The target is 5-hydroxyisourate hydrolase.

Target sequence: MGRLTTHVLDTTHGLPGAEIKVELYKVNEDSTEKLATVLTNSDGRTDAPILAGNNFLPGKYQLVFYVADYYKSKGVELDGVPFLDDVVIRFGLDDPDAHYHVPLLVSPYSFSTYRGS

Starting minibinder sequence: SNHFNEEERQQIRFMRRAAETALAFLSQGKIEQAESVLRFMEDFLEDHVTEGVKEEILEIVDYVRSRVEEAYRNQ

The predicted pose of the binder on its target:
Amino acid sequence: MGRLTTHVLDTTHGLPGAEIKVELYKVNEDSTEKLATVLTNSDGRTDAPILAGNNFLPGKYQLVFYVADYYKSKGVELDGVPFLDDVVIRFGLDDPDAHYHVPLLVSPYSFSTYRGS
Amino acid sequence: SNHFNEEERQQIRFMRRAAETALAFLSQGKIEQAESVLRFMEDFLEDHVTEGVKEEILEIVDYVRSRVEEAYRNQ
């Protein structure tokens, strides 16, 4: 059975991105539907896959990482309107039996992601 | 010579960015932070890279590990 996972590294502090709110949405032609809300744990991962089981189906999805709130909680002074507010990664899920790992390297002014397995 | 496809090239770029982060922490004397980045890289190599790039990414991880180990020896 396939599954969706993440792992966040806070590159500003050299720490796992812990306690970051992450939302998952199913993207439809004219709407989006929220499927999950999770927090990253002390290792910057989620305790369970963000999506798995019978709901792990081919389609278009997006993850939303609440990074501005995270950096504010760490005492980082951001602009009045932060350059990165939420980080949104819209992606396709094609193989319902595959592991989709979507890691995040993040700082207040940049991010990097990649599709892992 | 090895030719990497786009997925493989993106895995390598991702690991190079993580490596640069670790090395920057080492240049500032922030060894524990560099080690935290190294653990992230090691976990990624173990579970989340395709077979075609494992050797290339292992070289990147080994380099960072050796630099972290050297930094601990020199403190």

All structures and binding outcomes described here are computed predictions, not laboratory measurements.

## Phe14Val and Phe25Tyr

Q: On the binder's first helix, Phe14 nestles among target residues Pro103, Leu105, Ser112, Thr113 and Tyr114, while Phe25 rests on target His13 and Gly14. What do Phe14Val and Phe25Tyr do together?

A: Predicted affinity is much lower, and the variant cannot be placed reliably on the target. Valine may be too small to replace the ring, but the two effects cannot be separated. The starting sequence remains the working design.

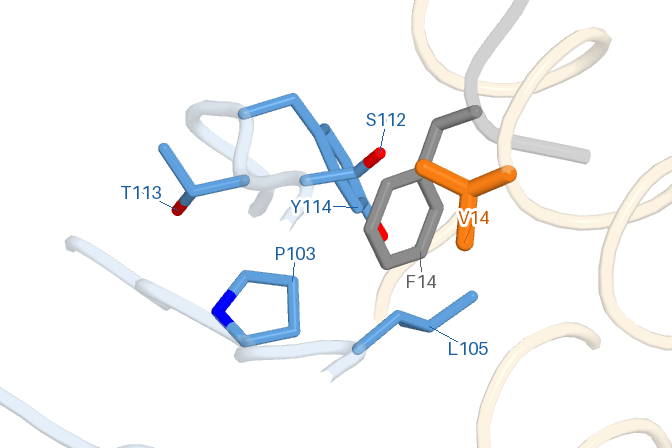
Phe14Val, with the old side chain in gray, the new one in orange, and target Pro103, Leu105, Ser112, Thr113 and Tyr114 in blue. Each close-up shows one of several predicted models, with close polar atoms joined by dashes; some don't hold up in repeat predictions, and the text doesn't count them.

## Phe40Val and His48Lys

Q: On the second helix, Phe40 covers target His7, Leu9 and Leu105, while His48 touches target His101 and hydrogen-bonds to the Ser117 backbone. How does a variant with Phe40Val and His48Lys fare?

A: It is predicted to bind worse and is dropped. Val40 no longer reaches Leu105, and Lys48 keeps a backbone hydrogen bond to Ser117 but leaves His101. That histidine gains a hydrogen bond from binder Asp47 and loses binder Phe44. Thinner packing is a plausible cause.

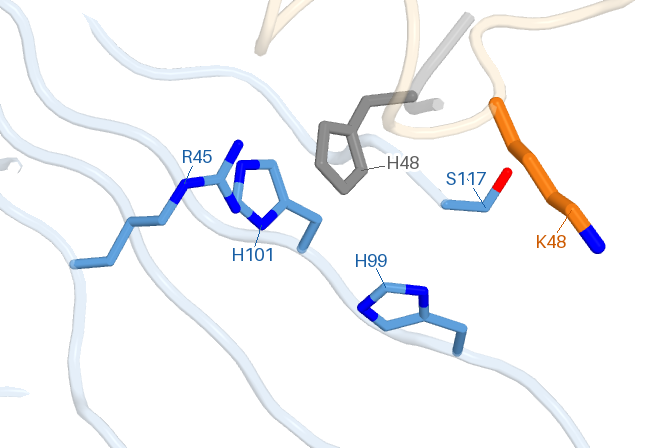
His48Lys beside target Arg45, His99, His101 and Ser117.

## Phe14Tyr

Q: Binder Phe14 sits against the target patch around Pro103, Leu105 and Tyr114. What happens when Phe14Tyr adds a hydroxyl to its ring?

A: The modelled interaction gets weaker, so phenylalanine stays. Tyrosine touches the same residues, and the contacts alone do not explain the loss. Its hydroxyl may be partly buried without a hydrogen-bond partner.

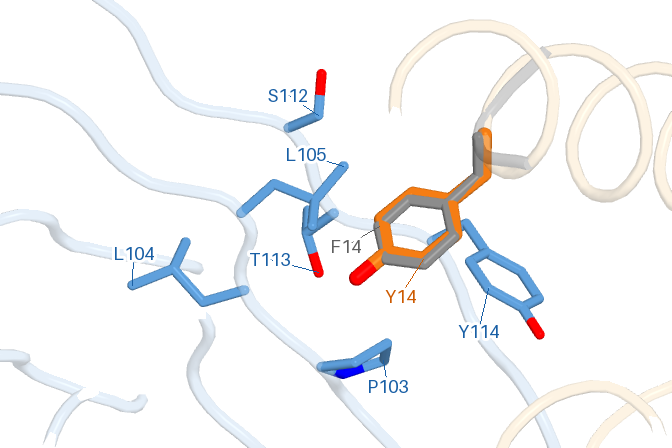
Phe14Tyr among target Pro103, Leu105, Ser112, Thr113 and Tyr114.

## Gln10Lys, Phe14Tyr and Gln33His

Q: Binder Gln10 grazes target Tyr114, next to the patch under Phe14, and Gln33 on the second helix touches target Gly14. What if Gln10Lys and Gln33His accompany Phe14Tyr?

A: The variant underperforms badly in silico and is discarded. No dependable bound structure emerges. Phe14Tyr is unfavorable alone and probably contributes, but the roles of the other two are unknown.

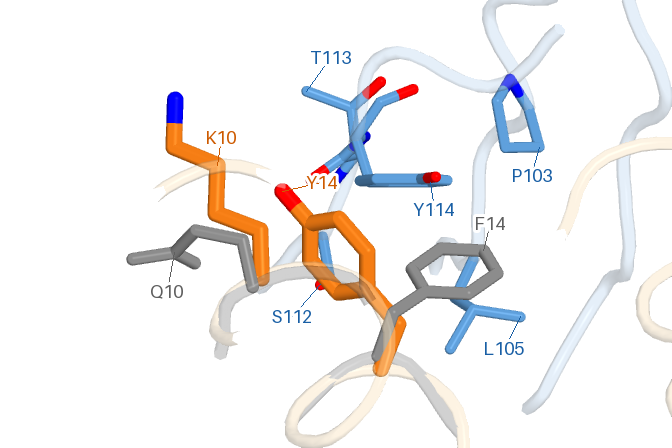
Phe14Tyr and Gln10Lys laid onto the earlier design's pose, near target Pro103, Leu105 and Tyr114.

## Val53Ala

Q: Val53, on the binder's third helix, has no lasting contact with the target. What is the effect of Val53Ala?

A: Predicted affinity is much higher, and this variant becomes the working design. Ala53 also stays clear of the target. Binder His48 gains a hydrogen bond to target His101, while binder Gln33 and Phe44 lose touch with target Gly14 and His101, respectively. These shifts do not clearly explain so large a gain, though a smaller side chain might let the helices settle differently.

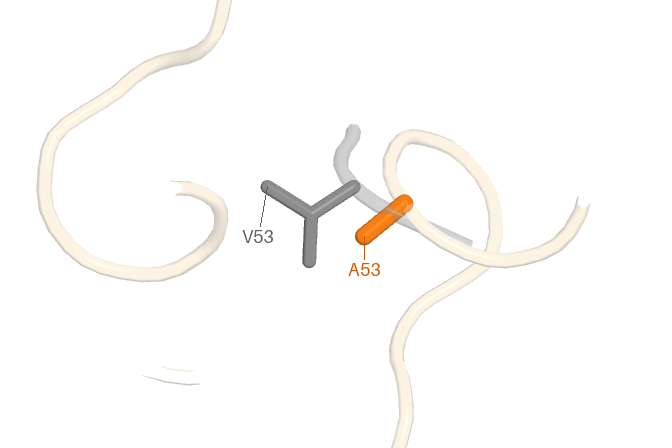
Val53Ala, with no target residue close enough to be drawn.

## Glu7Asn

Q: In the working design, Glu7 on the first helix hydrogen-bonds to target Ser117. What does Glu7Asn do?

A: It is predicted to weaken binding greatly and is not kept. Asn7 only brushes target Tyr114 and Arg115. Binder His48 loses its hydrogen bond to target His101, although binder Phe44 regains contact there. Glutamate's reach, its charge or both probably matter near the end of the target chain.

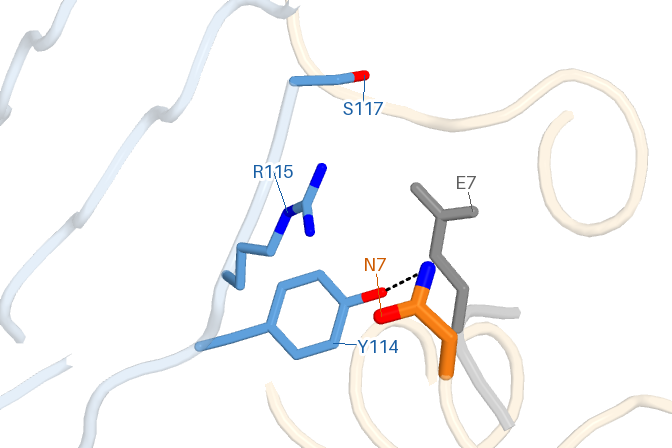
Glu7Asn near target Tyr114, Arg115 and Ser117.

## Asp43Glu and Phe44Leu

Q: On the binder's second helix, Asp43 only just reaches target His7 and Arg45, and Phe44 leans on target Pro103 and Tyr114. What follows from Asp43Glu with Phe44Leu?

A: The variant is predicted to bind better, and both mutations are carried forward. Glu43 hydrogen-bonds to His7 and forms a salt bridge with Arg45, while Leu44 retains only Pro103. Elsewhere, binder Glu7 pairs with target Arg115 and binder Ala18 meets target Leu105, though binder His48 loses its hydrogen bond to target His101. Glutamate's extra methylene plausibly brings its charge within range, but neither mutation is tested alone.

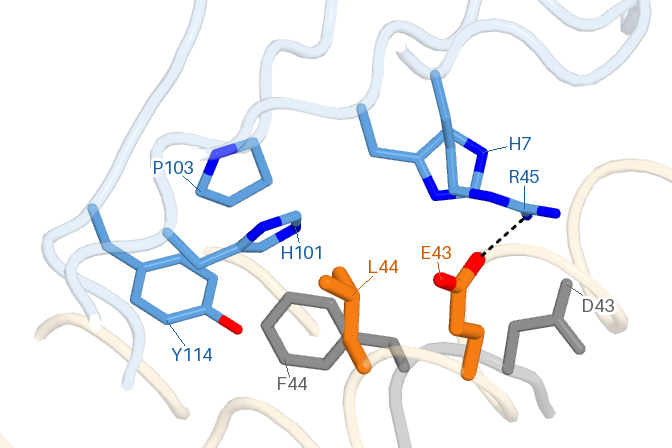
Phe44Leu and Asp43Glu with target His7, Arg45, His101, Pro103 and Tyr114.

## Glu7Pro, Ser36Ala and Phe40Asn

Q: Binder Glu7 pairs with target Arg115, Ser36 hydrogen-bonds to the target's Gly14 backbone, and Phe40 covers target His7, Leu9 and Leu105. How do Glu7Pro, Ser36Ala and Phe40Asn change things?

A: The modelled interaction gets far weaker, and none is kept. The binder shifts, leaving Pro7 skimming target Ser112, Ala36 without a steady partner and Asn40 against target Pro16. Losing the salt bridge, hydrogen bond and aromatic packing together probably hurts, and proline may also disturb the helix.

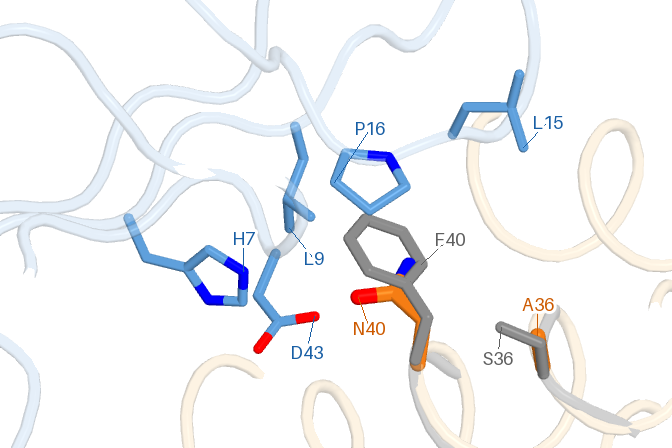
Phe40Asn and Ser36Ala, with the old binder laid onto the new pose, near target His7, Leu9, Leu15 and Pro16.

## Met15Phe

Q: Met15 on the binder's first helix has no regular partner on the target. Does Met15Phe make a difference?

A: Predicted affinity is about the same, and methionine stays. Phe15 reaches target Tyr114, and binder Phe40 and Glu43 add packing, but binder His48 loses its backbone-to-backbone hydrogen bond with target Ser117. The changes may offset one another.

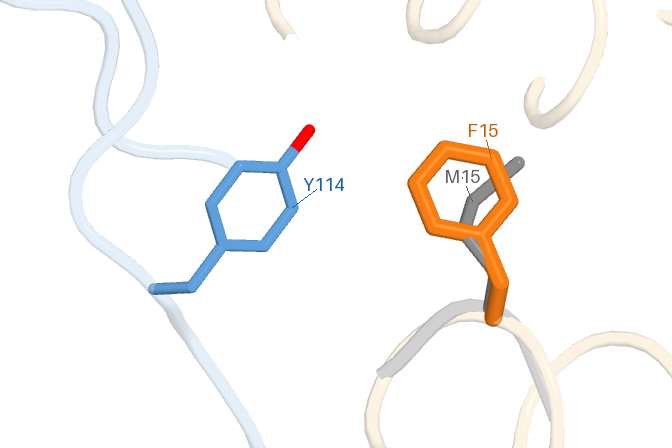
Met15Phe beside target Tyr114.

## Glu7Ala and Phe40Trp

Q: Binder Glu7 has a salt bridge to target Arg115, and Phe40 lies across target His7, Leu9 and Leu105. What comes of Glu7Ala with Phe40Trp?

A: The variant is predicted to bind much worse and is set aside. Trp40 adds contact with target Val8 and Pro103 and hydrogen-bonds to His7 and the Val8 backbone, but Ala7 loses the target. The missing glutamate may outweigh those additions, or the larger ring may fit poorly. A broader footprint does not guarantee higher predicted affinity.

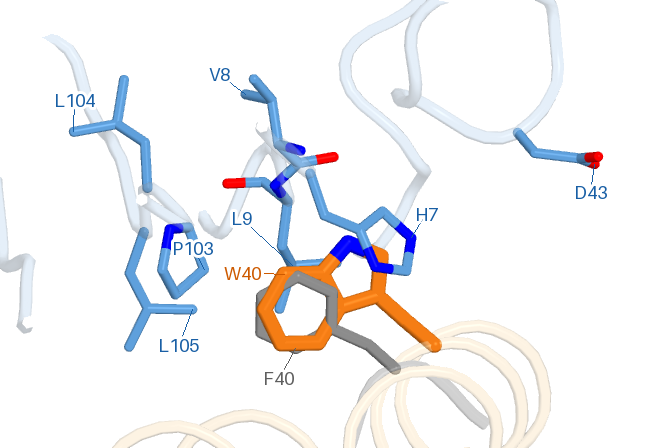
Phe40Trp against target His7, Val8, Leu9, Pro103 and Leu105.

## Glu7Leu and Phe14Ile

Q: On the first helix, Glu7 pairs with target Arg115, and Phe14 spans target Pro103, Leu105 and Ser112 through Tyr114. What do Glu7Leu and Phe14Ile do?

A: They are predicted to weaken binding sharply, so the working design stands. Leu7 scarcely meets Arg115, and Ile14 holds only Leu105 and Tyr114. A new hydrogen bond from binder Gln11 to the Arg115 backbone apparently cannot make up for the lost charge pair and flat ring.

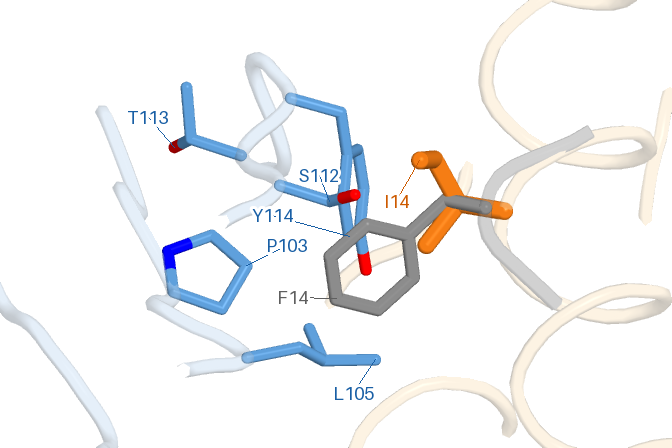
Phe14Ile among target Pro103, Leu105, Ser112, Thr113 and Tyr114.

## Arg39Lys

Q: Arg39 on the binder's second helix makes no persistent target contact. How does Arg39Lys fare?

A: It performs about equally in silico and is not adopted. Lys39 finds no steady partner either, and keeping the positive charge probably leaves the surroundings much as they are.

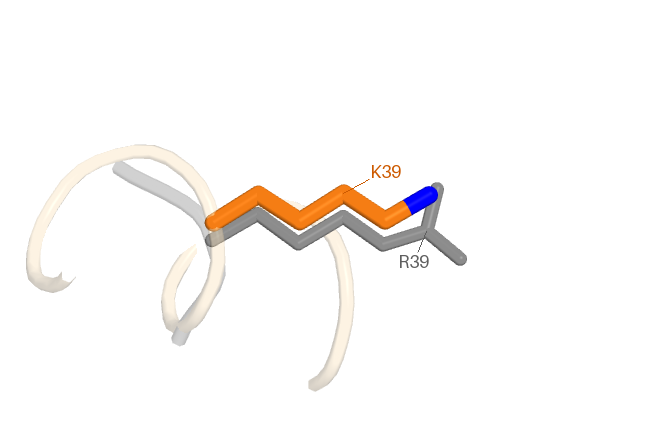
Arg39Lys, with no target residue near enough to show.

## Ser1Asn, Thr21Val and Leu44Glu

Q: Ser1, in the binder's opening loop, has no stable target contact, Thr21 on the first helix touches target Thr11, and Leu44 rests on target Pro103. What do Ser1Asn, Thr21Val and Leu44Glu bring?

A: The modelled interaction gets stronger, and all three enter the working design. Asn1 stays free and Val21 keeps Thr11, while Glu44 lies against target His7 and His101 and hydrogen-bonds to both. Binder Glu7 switches from target Arg115 to Ser117, and binder Gln10 and Gln11 engage target Tyr114. A carboxylate that suits the histidines is a likely explanation, although the other mutations may share the credit.

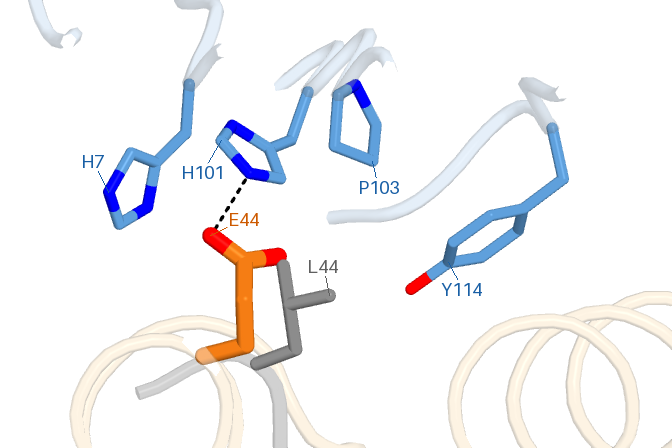
Leu44Glu with target His7, His101, Pro103 and Tyr114.

## Phe25Gln, Phe40Asn and His48Ile

Q: Binder Phe25 rests on target His13 and Gly14, Phe40 now covers target His7, Val8, Leu9 and Leu105, and His48 meets target His101 and Ser117. What happens with Phe25Gln, Phe40Asn and His48Ile?

A: Predicted affinity is far lower, and the variant is dropped. Its position on the target is too uncertain to assign contacts. Replacing rings at both ends and the middle of the interface probably removes too much packing.

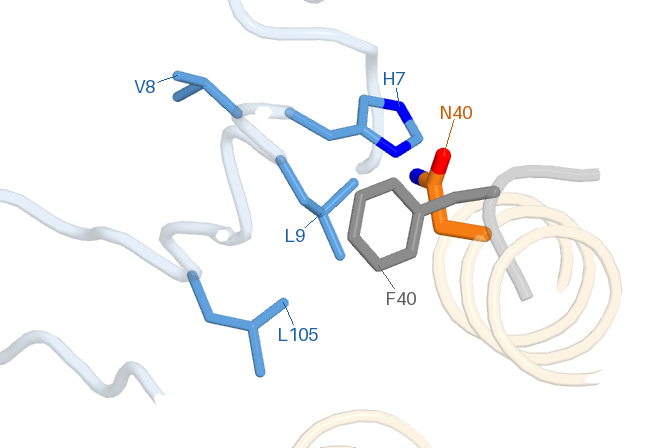
Phe40Asn with target His7, Val8, Leu9 and Leu105.

## Phe25His and Glu44Tyr

Q: Binder Phe25 lies against target His13 and Gly14, and Glu44 hydrogen-bonds to target His7 and His101. How does Phe25His combine with Glu44Tyr?

A: The pair underperforms by a wide margin in silico and is not kept. His25 retains the old contacts and adds hydrogen bonds to the target backbone at Thr11 and Gly14. Tyr44 turns to target Pro103 and Tyr114, and binder Glu43 loses target His7. Breaking up the bonds to the histidines is a plausible cause, though His25 may carry its own cost.

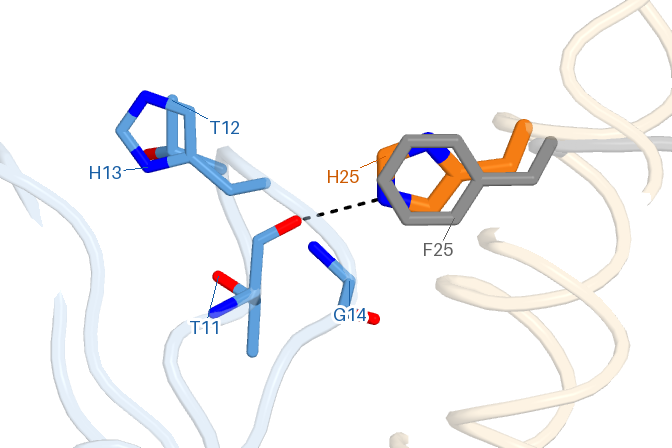
Phe25His beside target Thr11, Thr12, His13 and Gly14.

## Phe40Ala

Q: Binder Phe40 lies over the target's strands at His7, Val8, Leu9 and Leu105. What does Phe40Ala do alone?

A: The variant is predicted to bind far worse, so Phe40 stays. Ala40 merely grazes His7. Binder Glu7 swings from target Ser117 back to Arg115, and binder Gln10 and Gln11 lose their respective packing and hydrogen bond with target Tyr114. A methyl group probably leaves this largely nonpolar surface uncovered.

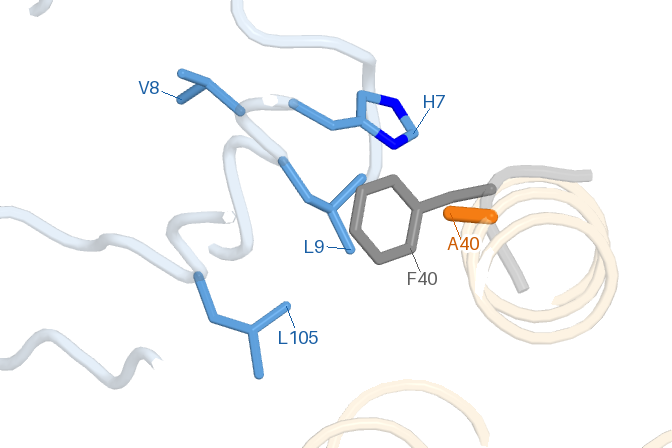
Phe40Ala over target His7, Val8, Leu9 and Leu105.

## Gln10Trp

Q: Gln10 on the binder's first helix sits against target Tyr114. What is the effect of Gln10Trp?

A: The modelled interaction is essentially unchanged, and glutamine is retained. Trp10 touches the same tyrosine, and binder Arg17 gains contact with target Leu105. The position seems to tolerate bulk without rewarding it.

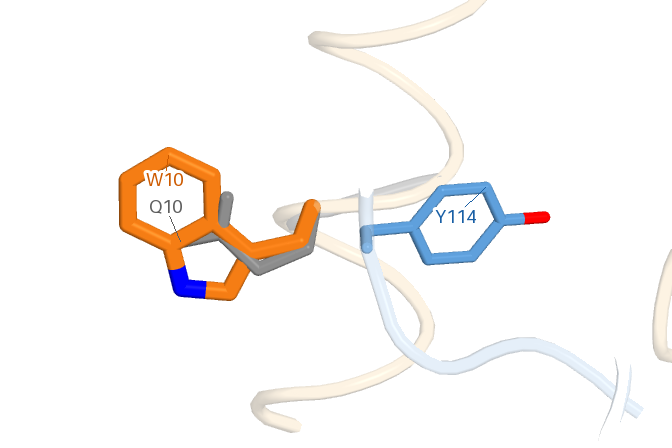
Gln10Trp next to target Tyr114.

## Phe40Gln

Q: What if Phe40Gln puts a flexible polar side chain where the binder's ring meets target His7, Val8, Leu9 and Leu105?

A: Predicted affinity is much lower, and the mutation is rejected. Gln40 touches His7 and hydrogen-bonds to its backbone but leaves the valine and leucines. The first helix's contacts shift as they do with alanine. The polar bond appears to be a poor trade for hydrophobic coverage.

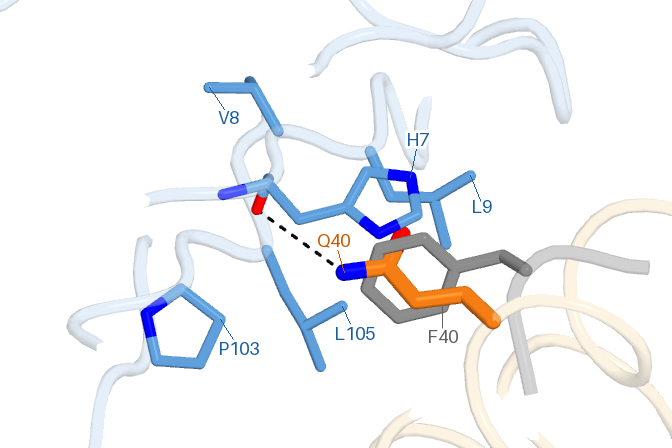
Phe40Gln with target His7, Val8, Leu9, Pro103 and Leu105.

## What the predictions favor

The best design overall carries Ser1Asn, Thr21Val, Asp43Glu, Phe44Glu (by way of leucine) and Val53Ala. It is predicted to bind much better than the starting design, and its interface is modelled with confidence.

Final sequence: NNHFNEEERQQIRFMRRAAEVALAFLSQGKIEQAESVLRFMEEELEDHVTEGAKEEILEIVDYVRSRVEEAYRNQ

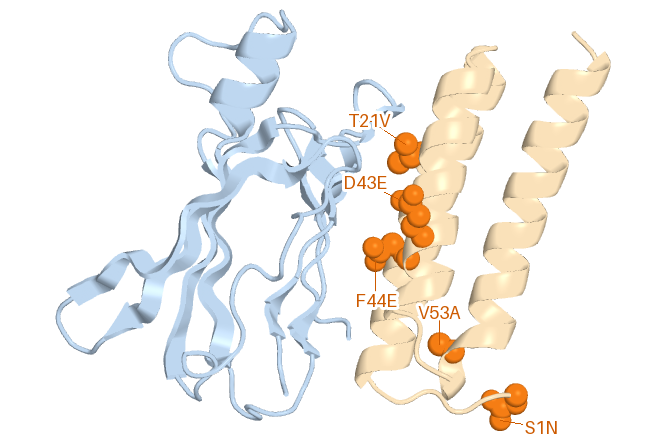
The final complex, with the target in pale blue, the binder in pale orange and side chains that differ from the start as orange spheres.

The predictions favor phenylalanine anchors at binder position 14, against target Pro103, Leu105, Thr113 and Tyr114, and at position 40, over target His7, Val8, Leu9 and Leu105. Single mutations support both.

Around these rings, they favor long acidic side chains: Glu7 toward target Ser117 or Arg115, Glu43 toward target His7 and Arg45, and Glu44 toward target His7 and His101. Of these, only Glu7 is tested alone. Binder Phe25, Ser36 and His48 hold the edges, though they too are changed only in combinations. Away from the interface, alanine is favored over valine at position 53, for reasons that remain unclear.

The predictions argue against small or polar residues at binder position 40, tyrosine and probably branched aliphatic residues at 14, and giving up the glutamate at 7. Extra aromatic bulk at 10 or 15 brings no clear predicted gain.